# Side-chain changes in a nanobody designed against a bacterial HEPN domain-containing protein

The target was a bacterial HEPN domain-containing protein, and the binder was a 119-residue nanobody (VHH).

Target sequence: MANKQNAIEWLKKGYHDLSSARLLYAADHYTDTIANDLQQAIEKILKSFLAYENREIKRTHNLIEIYELVTSHIQIEEHHVRILAIATAYHAKDRYPGPVDLPPKEQVKEVLDFGEALFSKVCGILDVDEKEII

Starting nanobody: QVQLQESGGGLVQAGGSLRLSCAASGTTISKNEMGWYRQAPGKQREWVAGITTRGSTSYADFVKGRFTISRDNAKNTVFLQMNSLKPEDTAVYYCNRSDYFTTEGDEPWGKGTQVTVSS

Co-folded model of the target and the binder:
């Protein structure tokens, strides 16, 4: 049985991370912090499909793995799937600080634009009014 | 009805430049993510470059640094500036919507514009 309210809870949390990334990007903040927020946002937005199906939500941060579980709901154009691989790496970088590990700002912008589009698309697919989340 | 008309192709020597144009009618390009695609003989059509509604650009690895996508919303036109052309860039070039997600329904394709790069 579909559980739209459960999906909305995940979409809300995803939107908070997405909104954080948007604000920090506009403020020219450190890209590793923005990147971490983007990985979290995309993860939660994709997991909203699992929540909608009342399925067990795996504790993975691998966005390609999560995407493969939800391809019945949403299909990403083949040449854009690489954005999930990029964003997956954002989480690993945040856990182990390194001396020169800031993602390029252009790359972060590309992932941010994708995250914005993903949120709107998922809301449309699940028939969720974005205004009730925002 | 959406119609897309590509122009600006031609024959150019390796290292040369071309500027492709895509005039759209029946749709407003400012409300759509737009992209350029190419198809060489015997190969599948492949994505080359994209531009979002907010103006962010992205490029396939094989053209990064050499090509620049842009748009003029007032003229409902998308452009592709192609520099440092190589023989492997020889293909018919098409513009179309470049959505992040697959869409249901027919996407109109124009006739394309032939780019031929001689060695």
């Amino acid at each position: 049985m579909a559980n739209k309210q459960n999906a909305i809870e995940w979409l809300k949390k995803g939107y908070h991370d997405l909104s954080s990334a948007r604000l920090l990007y506009a403020a020219d903040h450190y890209t590793d912090t923005i990147a971490n927020d983007l990985q979290q946002a995309i993860e939660k937005i994709l997991k909203s499909f699992l929540a909608y199906e009342n399925r067990e939500i795996k504790r993975t941060h691998n966005l390609i793995e999560i995407y493969e579980l939800v391809t019945s709901h949403i299909q990403i154009e083949e040449h854009h799937v690489r954005i999930l691989a990029i964003a997956t790496a954002y989480h690993a970088k945040d856990r182990y600080p390194g001396p020169v590990d800031l993602p390029p700002k252009e790359q972060v912008k590309e992932v941010l634009d994708f995250g914005e589009a993903l949120f709107s698309k998922v809301c449309g697919i699940l028939d969720v009014d974005e205004k009730e989340i925002i | 009805q959406v119609q897309l008309q590509e122009s600006g192709g031609g024959l150019v020597q390796a290292g040369g430049s071309l500027r492709l144009s895509c005039a759209a009618s029946g749709t407003t390009i400012s409300k759509n993510e737009m992209g350029w695609y190419r198809q060489a003989p015997g190969k599948q059509r492949e994505w080359v470059a994209g531009i979002t509604t907010r103006g962010s650009t992205s490029y396939a690895d094989f053209v990064k640094g050499r090509f620049t996508i842009s748009r003029d919303n007032a003229k409902n036109t998308v452009f592709l500036q192609m520099n440092s052309l190589k023989p492997e860039d020889t293909a018919v070039y098409y513009c179309n919507r470049s959505d992040y997600f697959t869409t249901e329904g027919d996407e109109p394709w124009g006739k394309g514009t032939q780019v031929t790069v001689s060695s």

Residues are numbered sequentially along each chain, not by an antibody scheme. The site on the target comprised a loop from Ile74 to Glu77, the adjoining helical residues His79, His80, Arg82 and Ile83, and a helical face running from Lys109 to Lys121.

All structures and binding outcomes here were computational predictions and were not measured. Each variant carried one change and was compared with the reference, the best design up to that point. The first reference was the starting nanobody, which could not be placed on the target with confidence.

## Tyr100Asp

Tyr100Asp, in CDR3, scored below the starting nanobody and was dropped. Neither design had a reliable pose, so contacts could not explain the cost of exchanging an aromatic ring for a short, charged side chain.

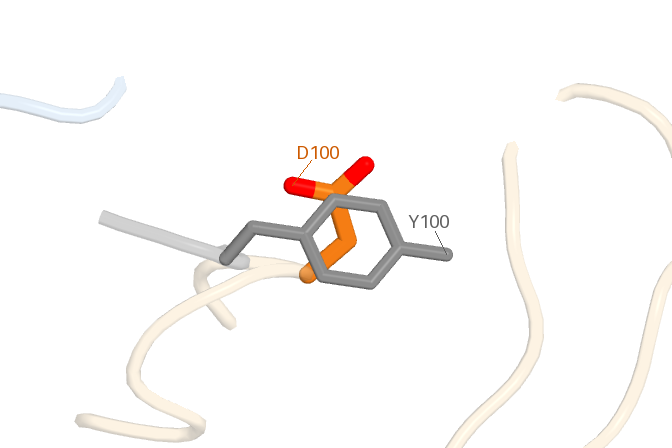
Tyr100Asp with the two binders superimposed and no target residue near enough to draw; close-ups show the old side chain in gray, the new one in orange and target residues in blue. Dashes in these pictures mark polar contacts in a single prediction; the discussion ignores those that don't recur across predictions.

## Tyr100Met

The calculation also disfavored Tyr100Met, and tyrosine stayed. The placement was again uncertain. Because methionine is nonpolar but flexible, the result suggested that hydrophobicity alone did not substitute for the ring.

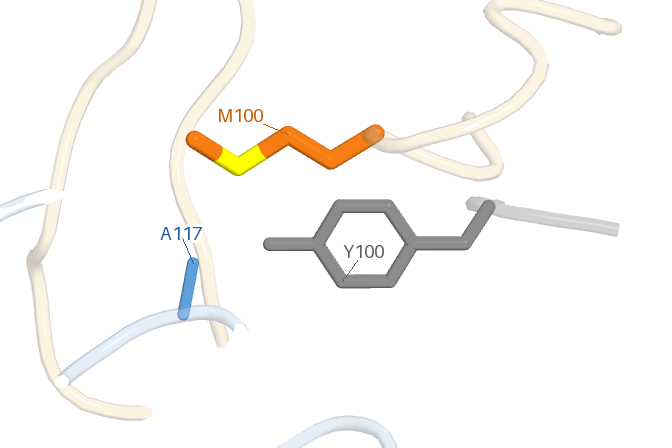
Tyr100Met with the two binders superimposed, beside target Ala117.

## Thr103Pro

The CDR3 variant Thr103Pro was predicted to bind better and became the reference. It had a confident pose, in which Pro103 only grazed target Glu77. So marginal a contact hardly explained the gain. Proline restricts the backbone, and it may have held CDR3 in a shape suited to the site.

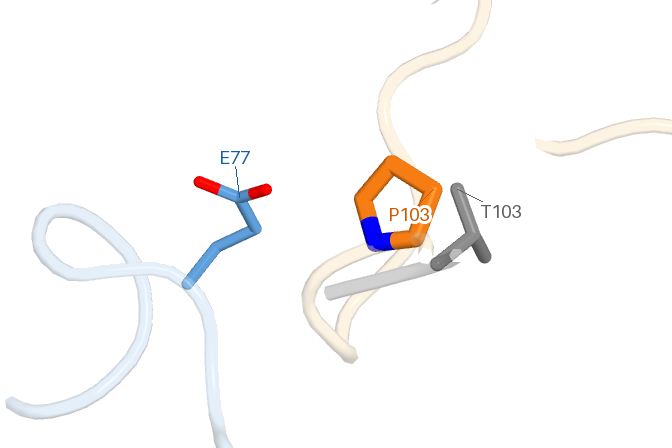
Thr103Pro beside target Glu77.

## Met34Arg

Met34Arg, in CDR1, was expected to hurt greatly and was discarded. Met34 had made no persistent contact with the target, yet the variant could no longer be placed reliably. This position usually points into the nanobody core, where a buried charge could disturb the fold that supports the loops.

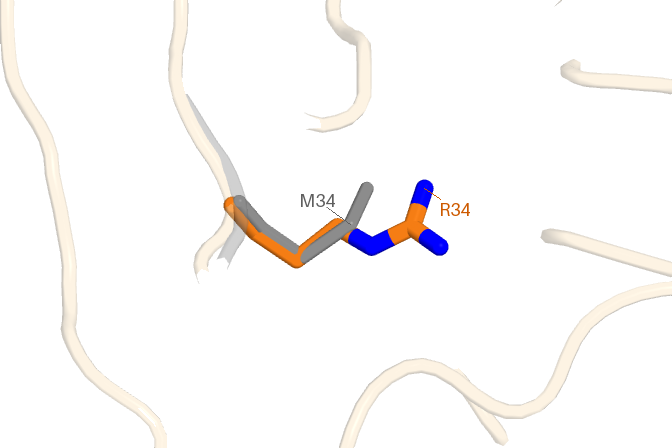
Met34Arg with the two binders superimposed and no target residue within drawing distance.

## Thr102Lys

With Thr102Lys, in CDR3, the nanobody was expected to be a weaker binder, and the reference was retained. Thr102 had formed a backbone-to-backbone hydrogen bond with target Gln75, whereas the variant's pose was uncertain. Lysine could in principle make the same bond, so the β-branched threonine may have mattered by favoring an extended backbone.

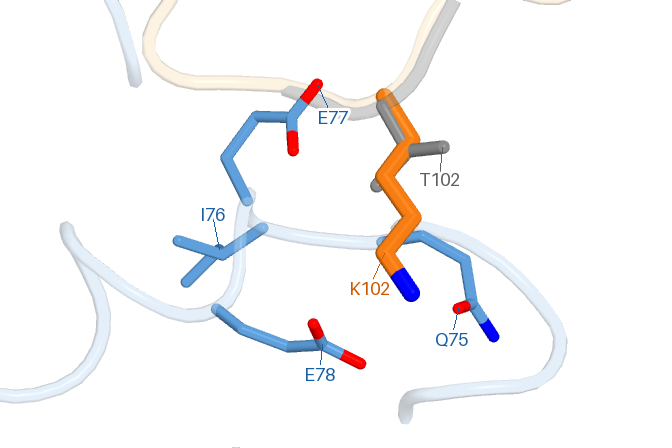
Thr102Lys with target Gln75, Ile76, Glu77 and Glu78.

## Thr52Arg

Thr52Arg, in CDR2, scored far below the reference and was not kept. Thr52 had hydrogen-bonded to target Asp113, and no dependable pose remained after the change. Although arginine complements aspartate in charge, it was probably too long for a position where a small hydroxyl side chain already reached the target.

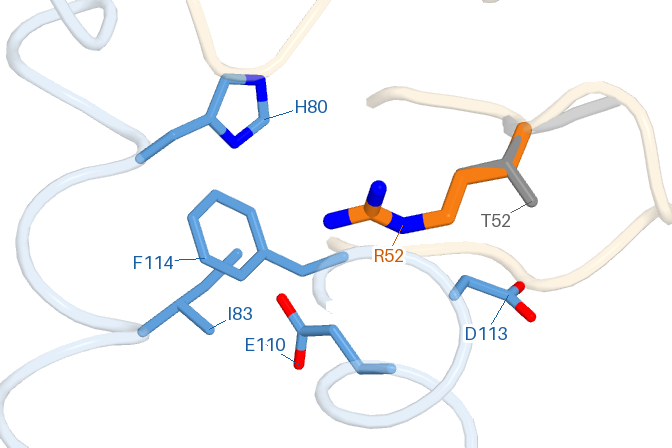
Thr52Arg in superposition, with target His80, Ile83, Glu110, Asp113 and Phe114.

## Ser98His

Ser98His, in CDR3, was strongly disfavored by the calculation, leaving the reference unchanged. Ser98 had lightly brushed target His79 and His80, while the variant had no well-defined placement. Another imidazole ring may have crowded these two histidines.

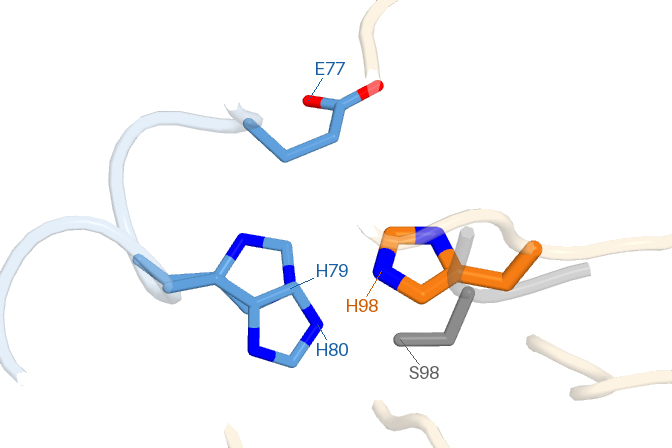
Ser98His with target Glu77, His79 and His80.

## Tyr100Trp

Tyr100Trp was predicted to bind better and joined Pro103 in the new reference. Like tyrosine, Trp100 paired its backbone with that of target Glu77 and lay against His80, Ile83, Asp113, Phe114 and Ala117. Elsewhere, nanobody framework residue Trp47 gained contact with target His80.

Since position 100 kept the same partners, the larger indole probably filled this partly hydrophobic surface more completely. A preference for a large aromatic side chain would also fit the aspartate and methionine results, although those changes were made before Pro103 was present.

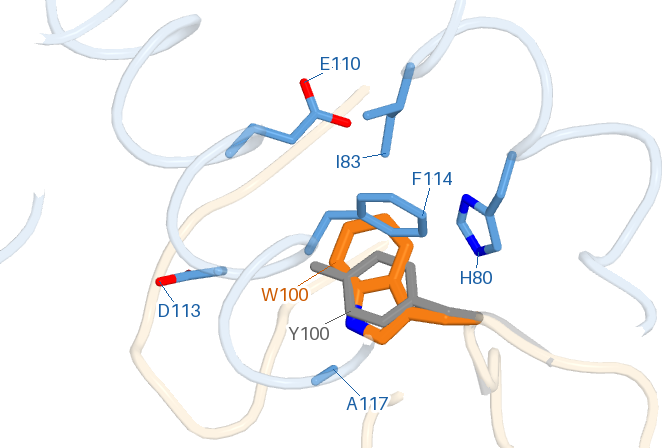
Tyr100Trp among target His80, Ile83, Glu110, Asp113, Phe114 and Ala117.

## Arg54Lys

Arg54Lys, in CDR2, scored about level with the reference and was not adopted. Arginine had rested against target Asp113 and Glu116, whereas lysine reached only Asp113. Nanobody Ser98 also gained a hydrogen bond to target His79. Either positive side chain appeared to suit this acidic patch, though the lost and gained contacts may have offset each other.

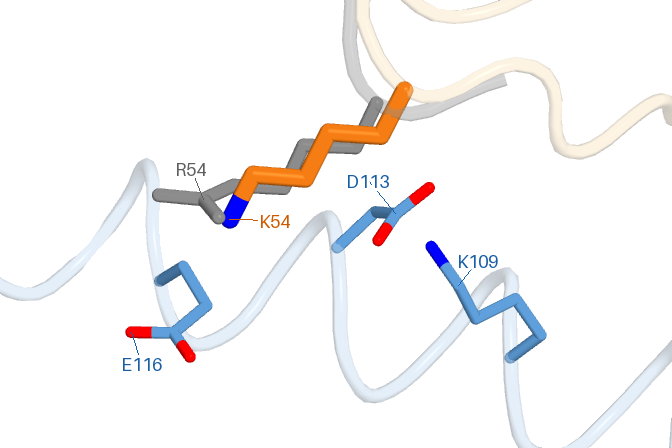
Arg54Lys with target Lys109, Asp113 and Glu116.

## Ser56Glu

The CDR2 variant Ser56Glu was expected to be a much weaker binder and was rejected. Ser56 had lain against target Lys109 and hydrogen-bonded to Asp113 through both backbone and side chain. Glu56 made no lasting contact.

Nanobody Thr52 also lost its hydrogen bond to Asp113, Arg54 lost its packing against that residue, and Trp47 traded contact with target His80 for a hydrogen bond to His79. A longer, negative side chain beside Asp113 probably pushed CDR2 away from the helix.

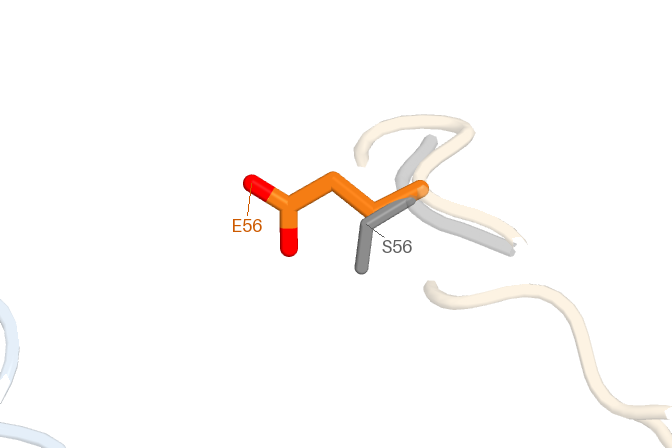
Ser56Glu with the two binders superimposed and no target residue close enough to show.

## Ser58Asp

Ser58Asp, also in CDR2, was predicted to bind far worse, so serine remained. Ser58 had touched target Glu110 and hydrogen-bonded to it, but the variant could not be positioned with confidence. Replacing a hydroxyl donor with a carboxylate likely turned that attraction into repulsion.

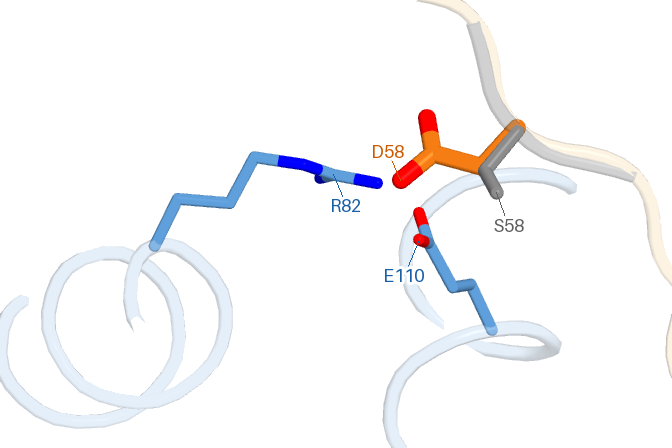
Ser58Asp in superposition, with target Arg82 and Glu110.

## Ser98Asp

Ser98Asp scored far above the reference and was carried forward with Trp100 and Pro103. In the Trp100 background, Ser98 had hydrogen-bonded to target His80 through its backbone and side chain. Asp98 hydrogen-bonded to both His79 and His80 and sat against His80.

A compact carboxylate can accept hydrogen bonds from neighboring imidazoles and would benefit from any positive charge they carry. This plausibly explained why aspartate suited a position where the bulkier histidine had not.

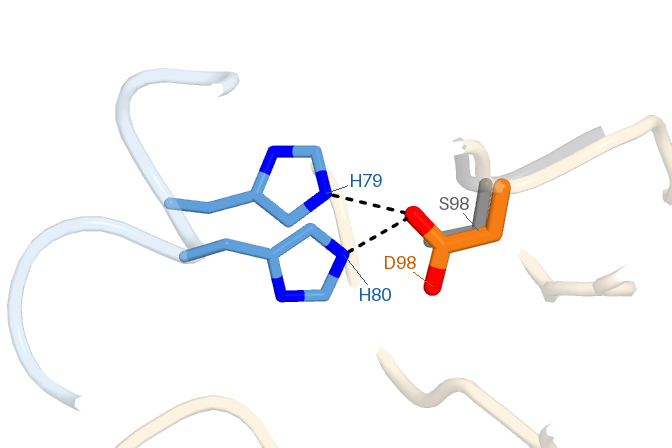
Ser98Asp with target His79 and His80.

## Phe101Tyr

Phe101Tyr, in CDR3, was heavily disfavored by the calculation and was set aside. Phe101 had nestled among target Ile74, Ile76, Phe114, Ala117, Leu118 and Lys121, while the tyrosine variant lacked a trustworthy pose. This largely nonpolar pocket probably offered the added hydroxyl neither room nor a hydrogen-bonding partner.

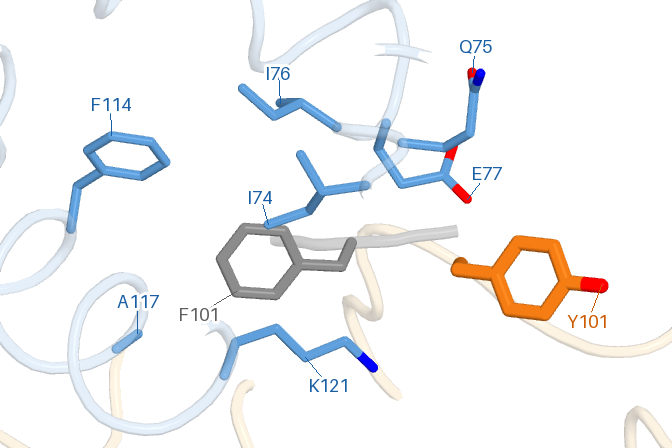
Phe101Tyr with target Ile74, Gln75, Ile76, Glu77, Phe114, Ala117 and Lys121.

## Ile29Ser

Ile29Ser, in CDR1, was expected neither to help nor to hurt, and the reference stood. Neither residue engaged the target consistently, which fitted the tolerance for a smaller, more polar side chain.

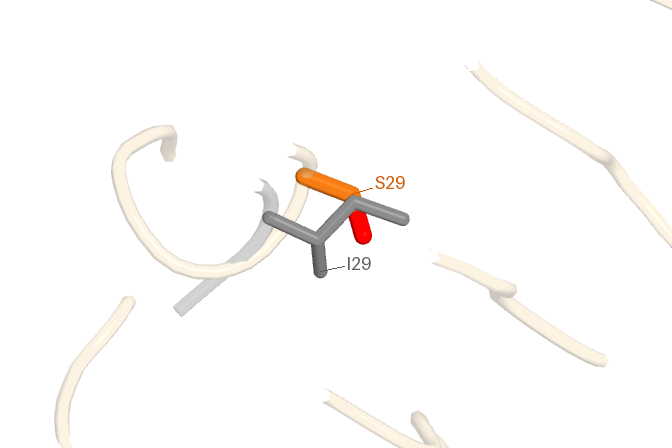
Ile29Ser, with no target residue near enough to draw.

## Ser30His

Ser30His left predicted binding essentially unchanged and was not retained. This CDR1 position made no sustained target contact before or after the change, so the added ring apparently found nothing on the target to bind or obstruct.

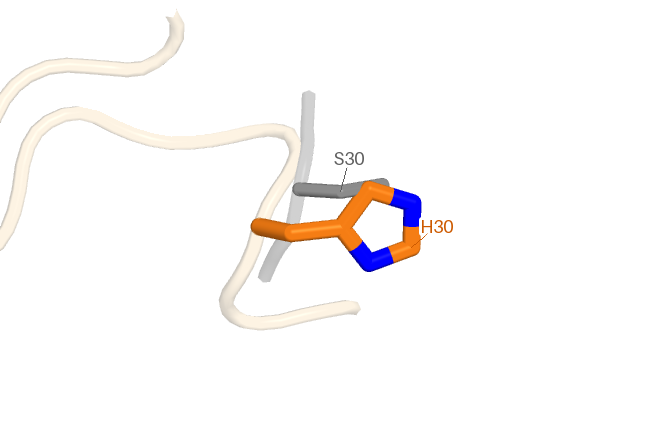
Ser30His, with no target residue within drawing distance.

## The final design: Ser98Asp/Tyr100Trp/Thr103Pro

The best design combined Ser98Asp/Tyr100Trp/Thr103Pro, all in CDR3. It was predicted to bind far better than the starting nanobody, and its interface was modelled with confidence.

Final nanobody: QVQLQESGGGLVQAGGSLRLSCAASGTTISKNEMGWYRQAPGKQREWVAGITTRGSTSYADFVKGRFTISRDNAKNTVFLQMNSLKPEDTAVYYCNRDDWFTPEGDEPWGKGTQVTVSS

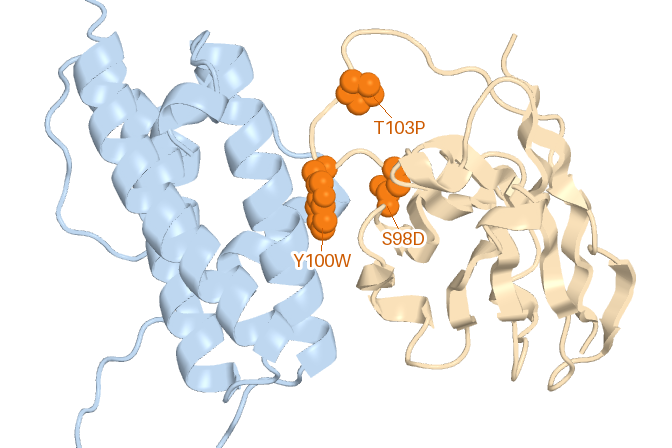
The whole final complex, with the target in pale blue, the nanobody in pale orange and the side chains changed by Ser98Asp/Tyr100Trp/Thr103Pro as orange spheres.

## What the predictions favor against this target

CDR3 carried the center of the modelled interface. The predictions favored a short acidic side chain at position 98, facing target His79 and His80, and a large aromatic one at 100, against target Ile83 and Phe114. At 101 they preferred phenylalanine for the nonpolar pocket between the target's loop and helix. The backbones of Trp100 and Thr102 paired with target Glu77 and Gln75, an arrangement that threonine at 102 and proline at 103 may have supported.

CDR2 met the acidic part of the target helix, around Glu110, Asp113 and Glu116. Small hydroxyl side chains were preferred at nanobody positions 52, 56 and 58, although Ser58 was not among the final design's contacts. Arginine and lysine served about equally at 54. Nanobody Trp47, against target His79 and His80, and the Tyr59 backbone, bonded to target Arg82, completed the interface, but neither position was varied.

The predictions argued against bulky replacements at 52 and 98, non-aromatic residues at 100, a ring hydroxyl at 101, lysine at 102 and arginine at the probably buried position 34. The value of negative charge depended on its partner: it was favored opposite the target's histidine pair and disfavored at 56 and 58, opposite its acidic helix.